Target, the MepB protein from Bacteroidota: MMNSFHSDLKVAKELVYDKCDFDFTNPILNSESVEYGACKFILNGKTVQHRISKITPTKTGQFVTIWKRNKNGITEPFDISDDLDFIIITARSGDNFGQFIFPKSVLADKGIITRNGKEGKRGIRVYPPWDNATNKQAIKTQSWQIKYFLTIKNDDSFDFDLAKRLIT

Starting design, a 69-residue minibinder: MKTKTKELTGKYPSKEAAIAAGIEFAKSLGVKVPSDDDPNEDDDPNGLIFIFDDDDDVIVVVLEFEIEE

In silico complex, binder last:
């Protein structure tokens, strides 16, 4: 199958979305950002921008790009007015695997997307619950981010109720 | 168009020196660095993330550093 989406997104679809009977439709791949797994899709009627985060050389957490291109082809942050309900970020470190499911309102409150002329960010660091954040800034960031994190395992311990609450 | 991520580490006498090093590295790749942008997007005190448009491509520079005392 040519142009299939990232294998980690496929794992999340199989282990979470399909098992929760979420309606996954209209995936659109972005070939420019293959290393960050860029994909837009509809999940239960909600518009999702999806990315894969990356481990960086020495710092805890993972880095991920989260931009769009304006009419001139220049990268810019997403905006509160965009047709976007969630940014979902798939993270992996060895056997640790899961997804951040960030609602648009949370992203705006945290200054990650542009609102009222205050410019958002084109990239952020995310801290899955398995990362041992030790500096004050990272600990503070991790503390709010993990509220939106779904640990994904192929076993009976998976929290389907949390998955349903996050994607509402 | 493509996104390329370049990762660097180093020790510098200051954060300003680390920023200068990251910018010089981007310039060495042929990137046109905007003079009026604040390119750093990482909130970590010892991390820098620069995102540069390079024609239709994007160059991401991740520089993680220590301050030399």
């Amino acid at each position: 199958m040519m142009n299939s989406f990232h294998s980690d997104l496929k794992v999340a679809k199989e282990l979470v979305y399909d098992k929760c009977d979420f309606d996954f439709t209209n995936p659109i791949l972005n070939s420019e950002s293959v290393e960050y797994g860029a994909c837009k899709f509809i999940l239960n009627g909600k518009t999702v921008q999806h990315r894969i985060s990356k481990i960086t050389p020495t710092k805890t957490g993972q880095f991920v790009t989260i931009w769009k291109r304006n009419k001139n082809g220049i990268t810019e942050p997403f905006d509160i007015s965009d047709d976007l309900d969630f940014i979902i970020i798939t993270a992996r470190s060895g056997d640790n695997f899961g997804q951040f499911i960030f609602p648009k309102s949370v992203l705006a409150d945290k200054g990650i997307i542009t609102r009222n002329g205050k410019e958002g960010k084109r990239g952020i660091r995310v801290y899955p619950p398995w990362d041992n954040a030790t500096n004050k800034q990272a600990i503070k960031t991790q503390s709010w981010q993990i509220k939106y994190f779904l640990t994904i395992k192929n076993d009976d311990s998976f929290d389907f109720d949390l998955a349903k609450r996050l994607i509402t | 168009m493509k996104t390329k991520t370049k990762e660097l580490t180093g020790k510098y006498p200051s954060k300003e020196a680390a920023i200068a090093a990251g910018i010089e590295f981007a310039k060495s790749l042929g990137v046109k660095v905007p003079s009026d942008d604040d390119p750093n997007e990482d909130d970590d005190p010892n991390g820098l993330i620069f995102i540069f448009d390079d024609d239709d491509d994007v160059i991401v520079v991740v520089l993680e550093f220590e301050i030399e005392e």

The site on MepB centres on two aromatic strand residues, Phe63 and Trp67. Around them lie the basic side chains of Lys59, Arg69, Lys121, Arg122 and Arg125, and a loop carrying Glu32, Glu35 and Tyr36. The binder covers this surface with three strands and an acidic loop.

All structures and outcomes here come from structure prediction, and none reflects a binding measurement. Each step mutates the working design, initially the starting sequence, and its mutations are kept only if the variant comes out ahead.

What does Glu41Lys + Asn46Pro do in the binder's acidic loop?

Result: The variant scores far below the working design. Glu41 forms a salt bridge with target Arg122, while Asn46 only grazes target Lys59. Lysine may repel that arginine, and proline may restrict the loop, but the model cannot place the variant reliably enough to tell.

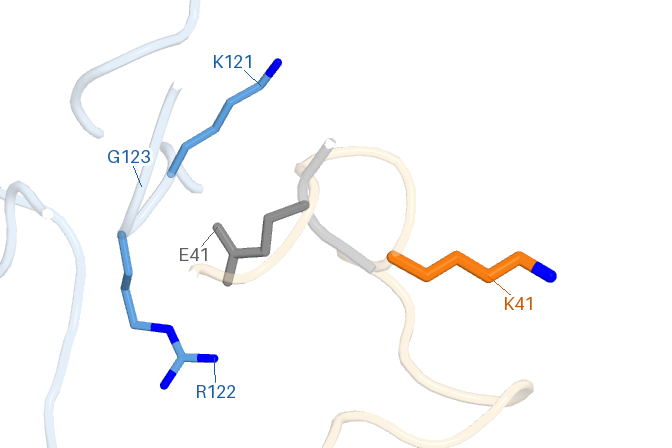
Glu41Lys laid onto the earlier pose near target Lys121 and Arg122, with the old side chain gray, the new one orange and target residues blue. The close-ups each come from a single predicted structure, whose polar contacts are dashed; only those that persist from model to model count as bonds in the text.

How does Ile49Gln + Val60Leu fare on the second and third strands?

Result: It is a much poorer predicted binder, with no dependable docking position. Both original side chains rest on target Phe63, and Val60 also meets target Trp67. A polar amide may suit this aromatic patch badly, or the longer leucine may crowd it.

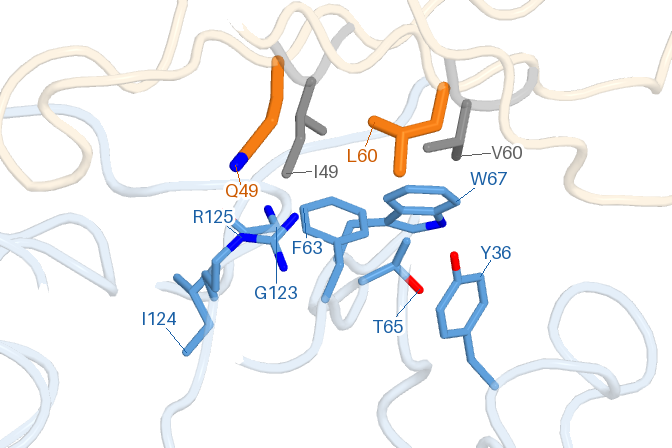
Ile49Gln + Val60Leu with target Phe63, Thr65 and Trp67.

What happens with Asp44Thr + Val62His?

Result: It underperforms in silico by a wide margin. In the loop, Thr44 hydrogen-bonds to target Lys59 but lacks aspartate's bond to target Asn135. On the third strand, His62 lies against target Phe63, whereas valine met target Thr56. Farther away, binder Thr3 and Thr5 lose hydrogen bonds to target Glu32 and Glu35, suggesting that the disturbance spreads to the first strand.

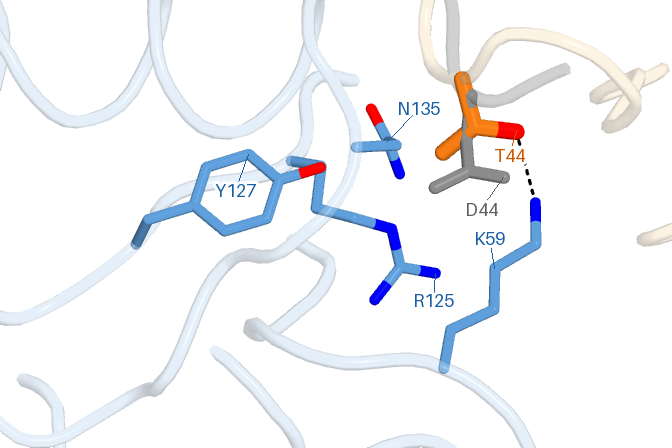
Asp44Thr with target Lys59, Arg125, Tyr127 and Asn135.

What about Glu7Trp + Glu64Ile, on the first and third strands?

Result: The pair scores far below the working design. Glu7 simply leans on target Pro57, but Glu64 hydrogen-bonds to target Thr56, Thr58 and the Lys59 backbone, and pairs with target Arg125. The variant has no trustworthy placement. Isoleucine cannot supply those polar bonds, which makes it a plausible cause.

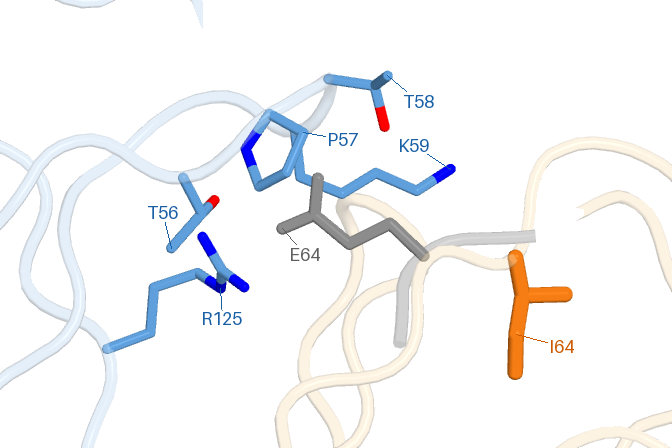
Glu64Ile laid onto the earlier pose, with target Thr56, Thr58, Lys59 and Arg125.

How does the design respond to Thr5Asn + Val58Tyr?

Result: It becomes a poorer predicted binder. On the first strand, Asn5 keeps threonine's hydrogen bond to target Tyr36 but drops the one to Glu35. On the third, Tyr58 meets target Trp67 as valine did. Binder Asp57 gains a backbone bond to target Arg69, but binder Thr3 loses its bonds to target Glu32 and its contact with Trp67. A loosened first strand may explain the decline.

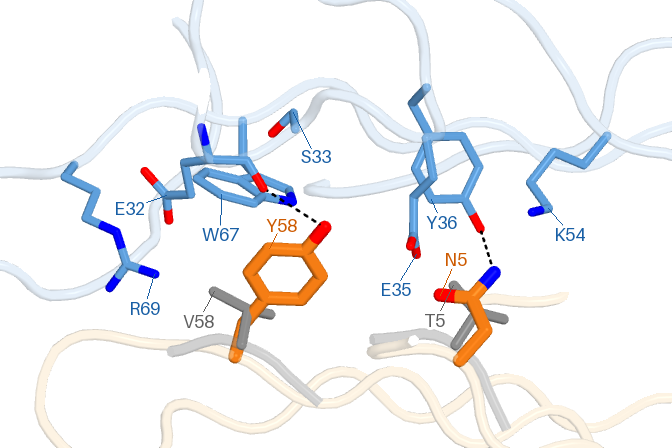
Thr5Asn + Val58Tyr with target Glu32, Glu35, Tyr36, Trp67 and Arg69.

What does Glu41Asn + Asp43Tyr do to the loop?

Result: The variant underperforms badly in silico, and its position on the target is uncertain. Glu41 and Asp43 form salt bridges with target Arg122 and Lys121, respectively. Neutralizing both probably makes the loop a poorer match for this basic edge.

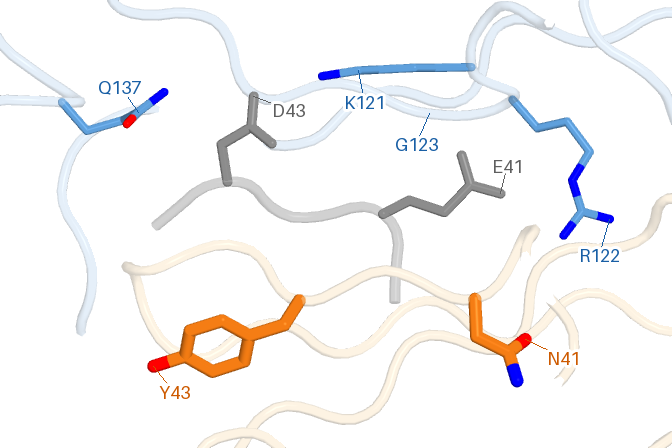
Glu41Asn + Asp43Tyr laid onto the earlier pose, with target Lys121, Arg122 and Gln137.

What follows from Lys2Tyr + Glu7Asn, near the binder's N-terminus?

Result: It scores below the working design. The binder docks differently: Tyr2 lacks even lysine's faint contact with target Glu32, and residue 7 leaves target Pro57 to brush Glu119 and Arg122. These light contacts do not explain the move.

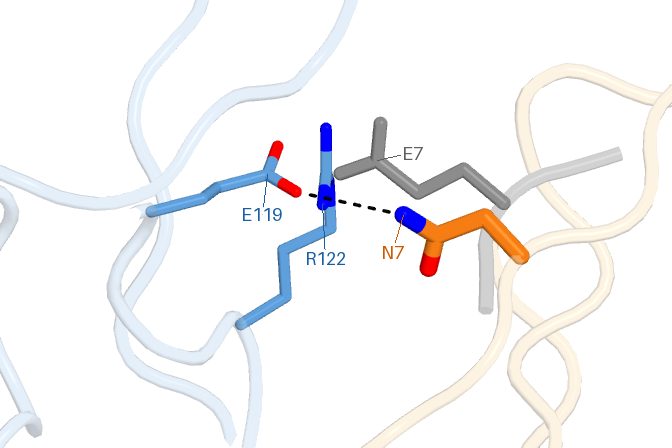
Glu7Asn with target Glu119 and Arg122, the old binder laid onto the new pose.

How does Asp56Pro + Phe65Arg fare, at either end of the third strand?

Result: This is a far poorer predicted binder, with no reliable bound arrangement. The Asp56 backbone hydrogen-bonds to target Arg69, and proline could reshape that turn. Phe65 hardly reaches target Lys59, so any cost there may lie in the binder's own fold.

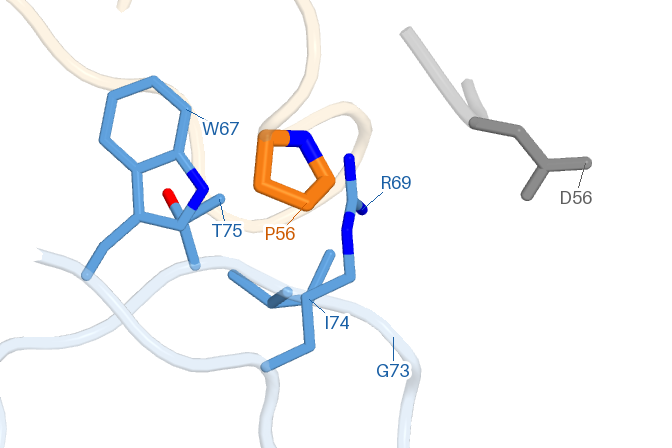
Asp56Pro laid onto the earlier pose, with target Arg69, Ile74 and Thr75.

What happens with Asp44Glu + Glu64Ala?

Result: It scores far below the working design and cannot be docked with confidence. Glutamate lengthens the loop side chain beside target Lys59 and Asn135 while keeping its charge. Alanine removes the carboxylate that joins target Thr56, Thr58, Lys59 and Arg125, which seems the likelier cost.

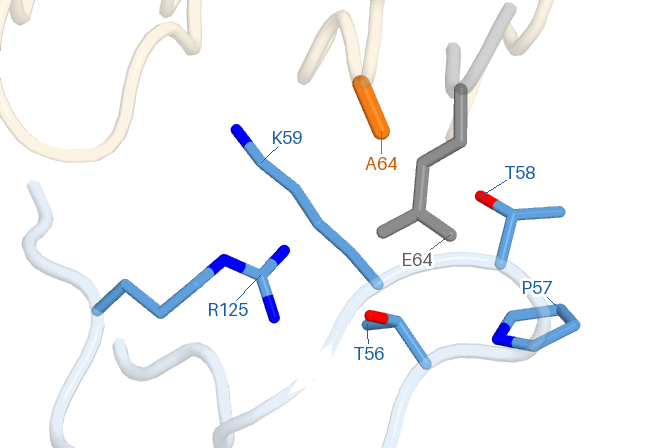
Glu64Ala with target Thr56, Thr58, Lys59 and Arg125.

What does Ile49Phe + Ile51Tyr do on the second strand?

Result: It outperforms the working design in silico, and both mutations are kept. Phe49 stays on target Phe63. Tyr51 retains isoleucine's packing with target Trp67 and Arg122, adds Phe63, and trades a backbone bond to Arg122 for a hydrogen bond to the Gly123 backbone. The rings plausibly cover the aromatic patch more fully. Elsewhere, binder Asp44 gains a salt bridge to target Lys59, and binder Thr5 a backbone bond to target Glu35.

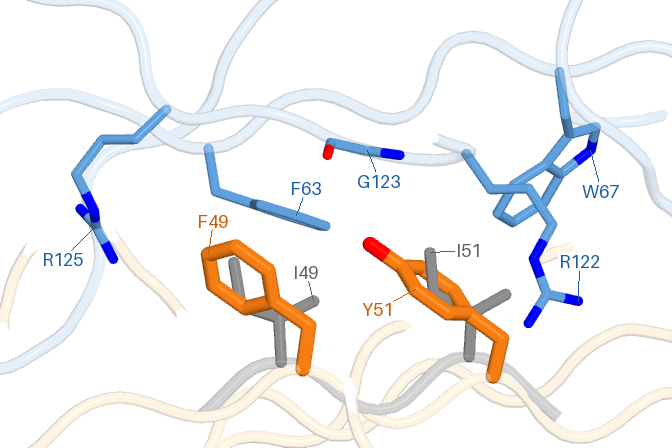
Ile49Phe + Ile51Tyr with target Phe63, Trp67, Arg122 and Gly123.

What about Phe49Leu + Val58Ile?

Result: The variant is a much poorer predicted binder and finds no convincing fit. Phe49 and Val58 sit on target Phe63 and Trp67, respectively. Both replacements remain hydrophobic, so shape seems to matter here as well as greasiness.

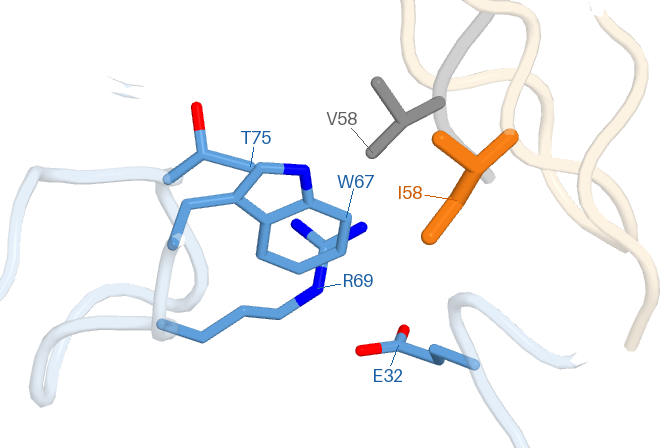
Val58Ile with target Glu32, Trp67, Arg69 and Thr75.

How does Asp44Glu + Val58Leu compare?

Result: It scores below the working design. Glu44 gives up the salt bridge to target Lys59 and reaches on to hydrogen-bond with Tyr127 and Asn135. Leu58 adds target Thr75 to its Trp67 contact. Despite new hydrogen bonds elsewhere, binder Thr3, Tyr51 and Val60 all stop packing against target Trp67, perhaps because leucine crowds them out.

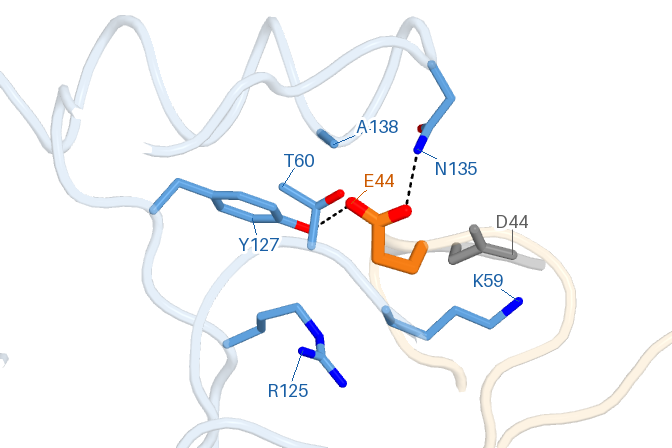
Asp44Glu with target Lys59, Arg125, Tyr127 and Asn135.

What comes of Phe49Leu + Tyr51Lys?

Result: It underperforms heavily in silico, leaving no credible complex to inspect. This step removes both rings from the patch around target Phe63 and puts a positive charge near target Arg122. Either could account for the fall.

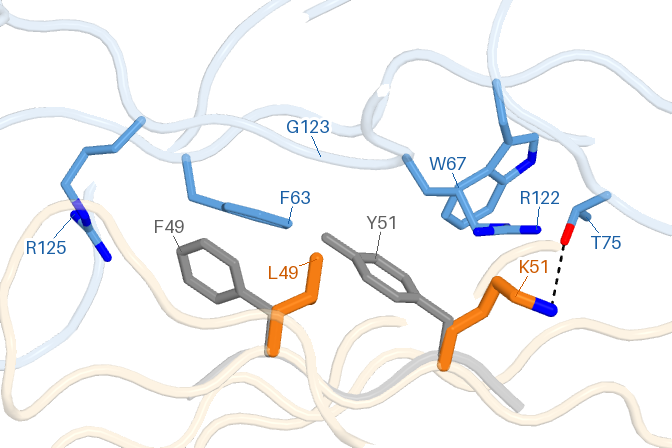
Phe49Leu + Tyr51Lys with target Phe63, Trp67 and Arg122.

What do the charge reversals Asp43Lys + Glu64Arg bring?

Result: The variant scores far below the working design, and its placement is unresolved. In the working design, Asp43 now hydrogen-bonds to target Tyr127 and Thr141, while Glu64 still pairs with target Arg125. Basic replacements would be expected to disrupt those bonds and repel the site's positive rim.

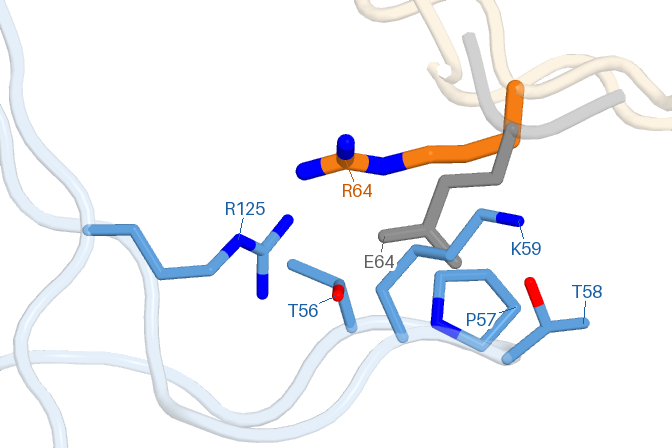
Glu64Arg laid onto the earlier pose, with target Thr56, Thr58, Lys59 and Arg125.

How does Asn40Gln + Val62Ile fare?

Result: It is a better predicted binder and becomes the working design. In the loop, Asn40 only skims target Arg122, whereas the longer Gln40 hydrogen-bonds to the backbone of target Gly123. Ile62 keeps valine's current partners, target Thr56 and Phe63, and may fill the gap between them better. Binder Val58 also picks up target Thr75.

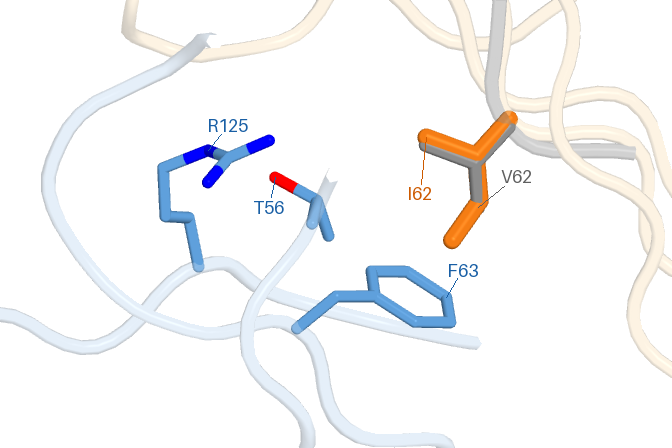
Val62Ile with target Thr56, Phe63 and Arg125.

What happens with Lys2Arg + Asp43Thr?

Result: It scores about level with the working design and is not kept. Residue 2 remains on the fringe of target Glu32. Thr43 stays against target Tyr127 and Gln137, exchanging a hydrogen bond to Thr141 for a backbone bond to Gln137. The charge at binder position 43 appears dispensable in this setting.

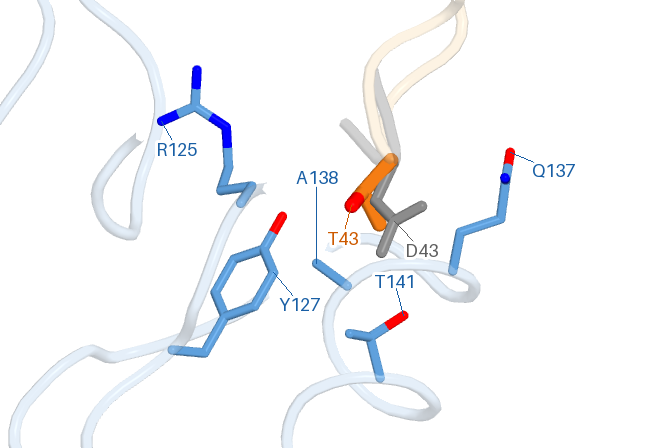
Asp43Thr with target Tyr127, Gln137 and Thr141.

What does Gly47Ser + Val58Thr do on the second and third strands?

Result: It scores above the working design, and both mutations carry forward. Ser47 hydrogen-bonds to target Arg125, where glycine had no lasting contact. Binder Thr58, close to valine in shape, keeps the packing with target Trp67 and Thr75 and adds a hydrogen bond to Arg69. Binder Thr3 now bonds to that arginine too. Small hydroxyl side chains seem able to engage the arginines without crowding.

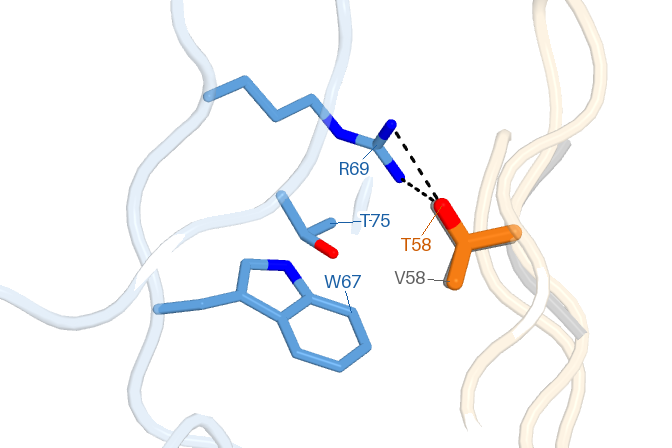
Val58Thr with target Trp67, Arg69 and Thr75.

How does Tyr51Phe + Asp57Glu compare?

Result: It performs about the same in silico, so the working design stands. Phe51 loses the hydrogen bond to target Gly123 but lies against that residue, along with Phe63, Trp67 and Arg122. Glu57 drops a marginal contact with target Arg69. The ring at binder position 51 probably matters more than its hydroxyl.

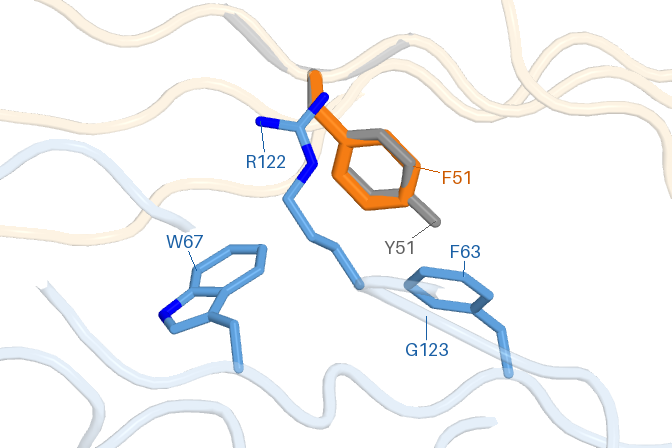
Tyr51Phe with target Phe63, Trp67, Arg122 and Gly123.

The best design overall carries Asn40Gln + Gly47Ser + Ile49Phe + Ile51Tyr + Val58Thr + Val62Ile. It is a far better predicted binder than the start, with a confidently modelled interface.

Final design: MKTKTKELTGKYPSKEAAIAAGIEFAKSLGVKVPSDDDPQEDDDPNSLFFYFDDDDDTIVVILEFEIEE

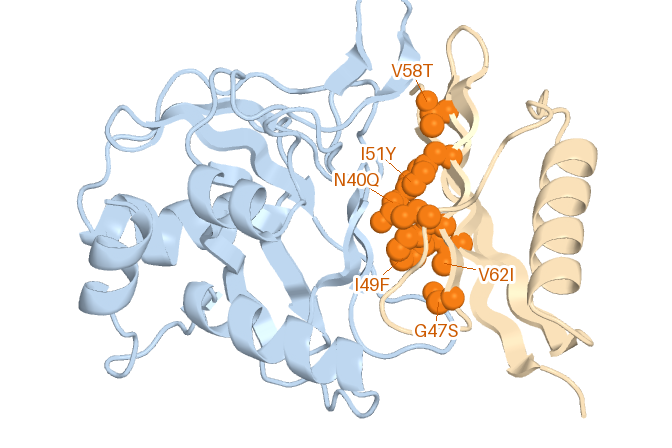
The whole final complex, with the target pale blue, the binder pale orange and side chains that differ from the start as orange spheres.

What does MepB want from a binder? Because the mutations came in pairs, each position's role is an inference. At the centre, the predictions favor aromatic rings at binder positions 49 and 51, with Val60 and Ile62 alongside, over the patch formed by target Phe63 and Trp67. Around that core, they favor hydrogen-bonding side chains of the right reach: glutamine at 40 for target Gly123, serine at 47 for target Arg125 and threonine at 58 for target Arg69.

At the edges, the favored design keeps binder Asp42, Asp44 and Glu64 facing target Lys59 and Arg125, and binder Asp53 paired with target Arg69 and Arg122. Binder Thr3 and Thr5 tie the first strand to the target loop around Glu32 and Glu35. The predictions argue against removing the acid at 64, placing positive charges against the basic rim, swapping the central rings for nonaromatic side chains, or making residue 58 bulkier than valine.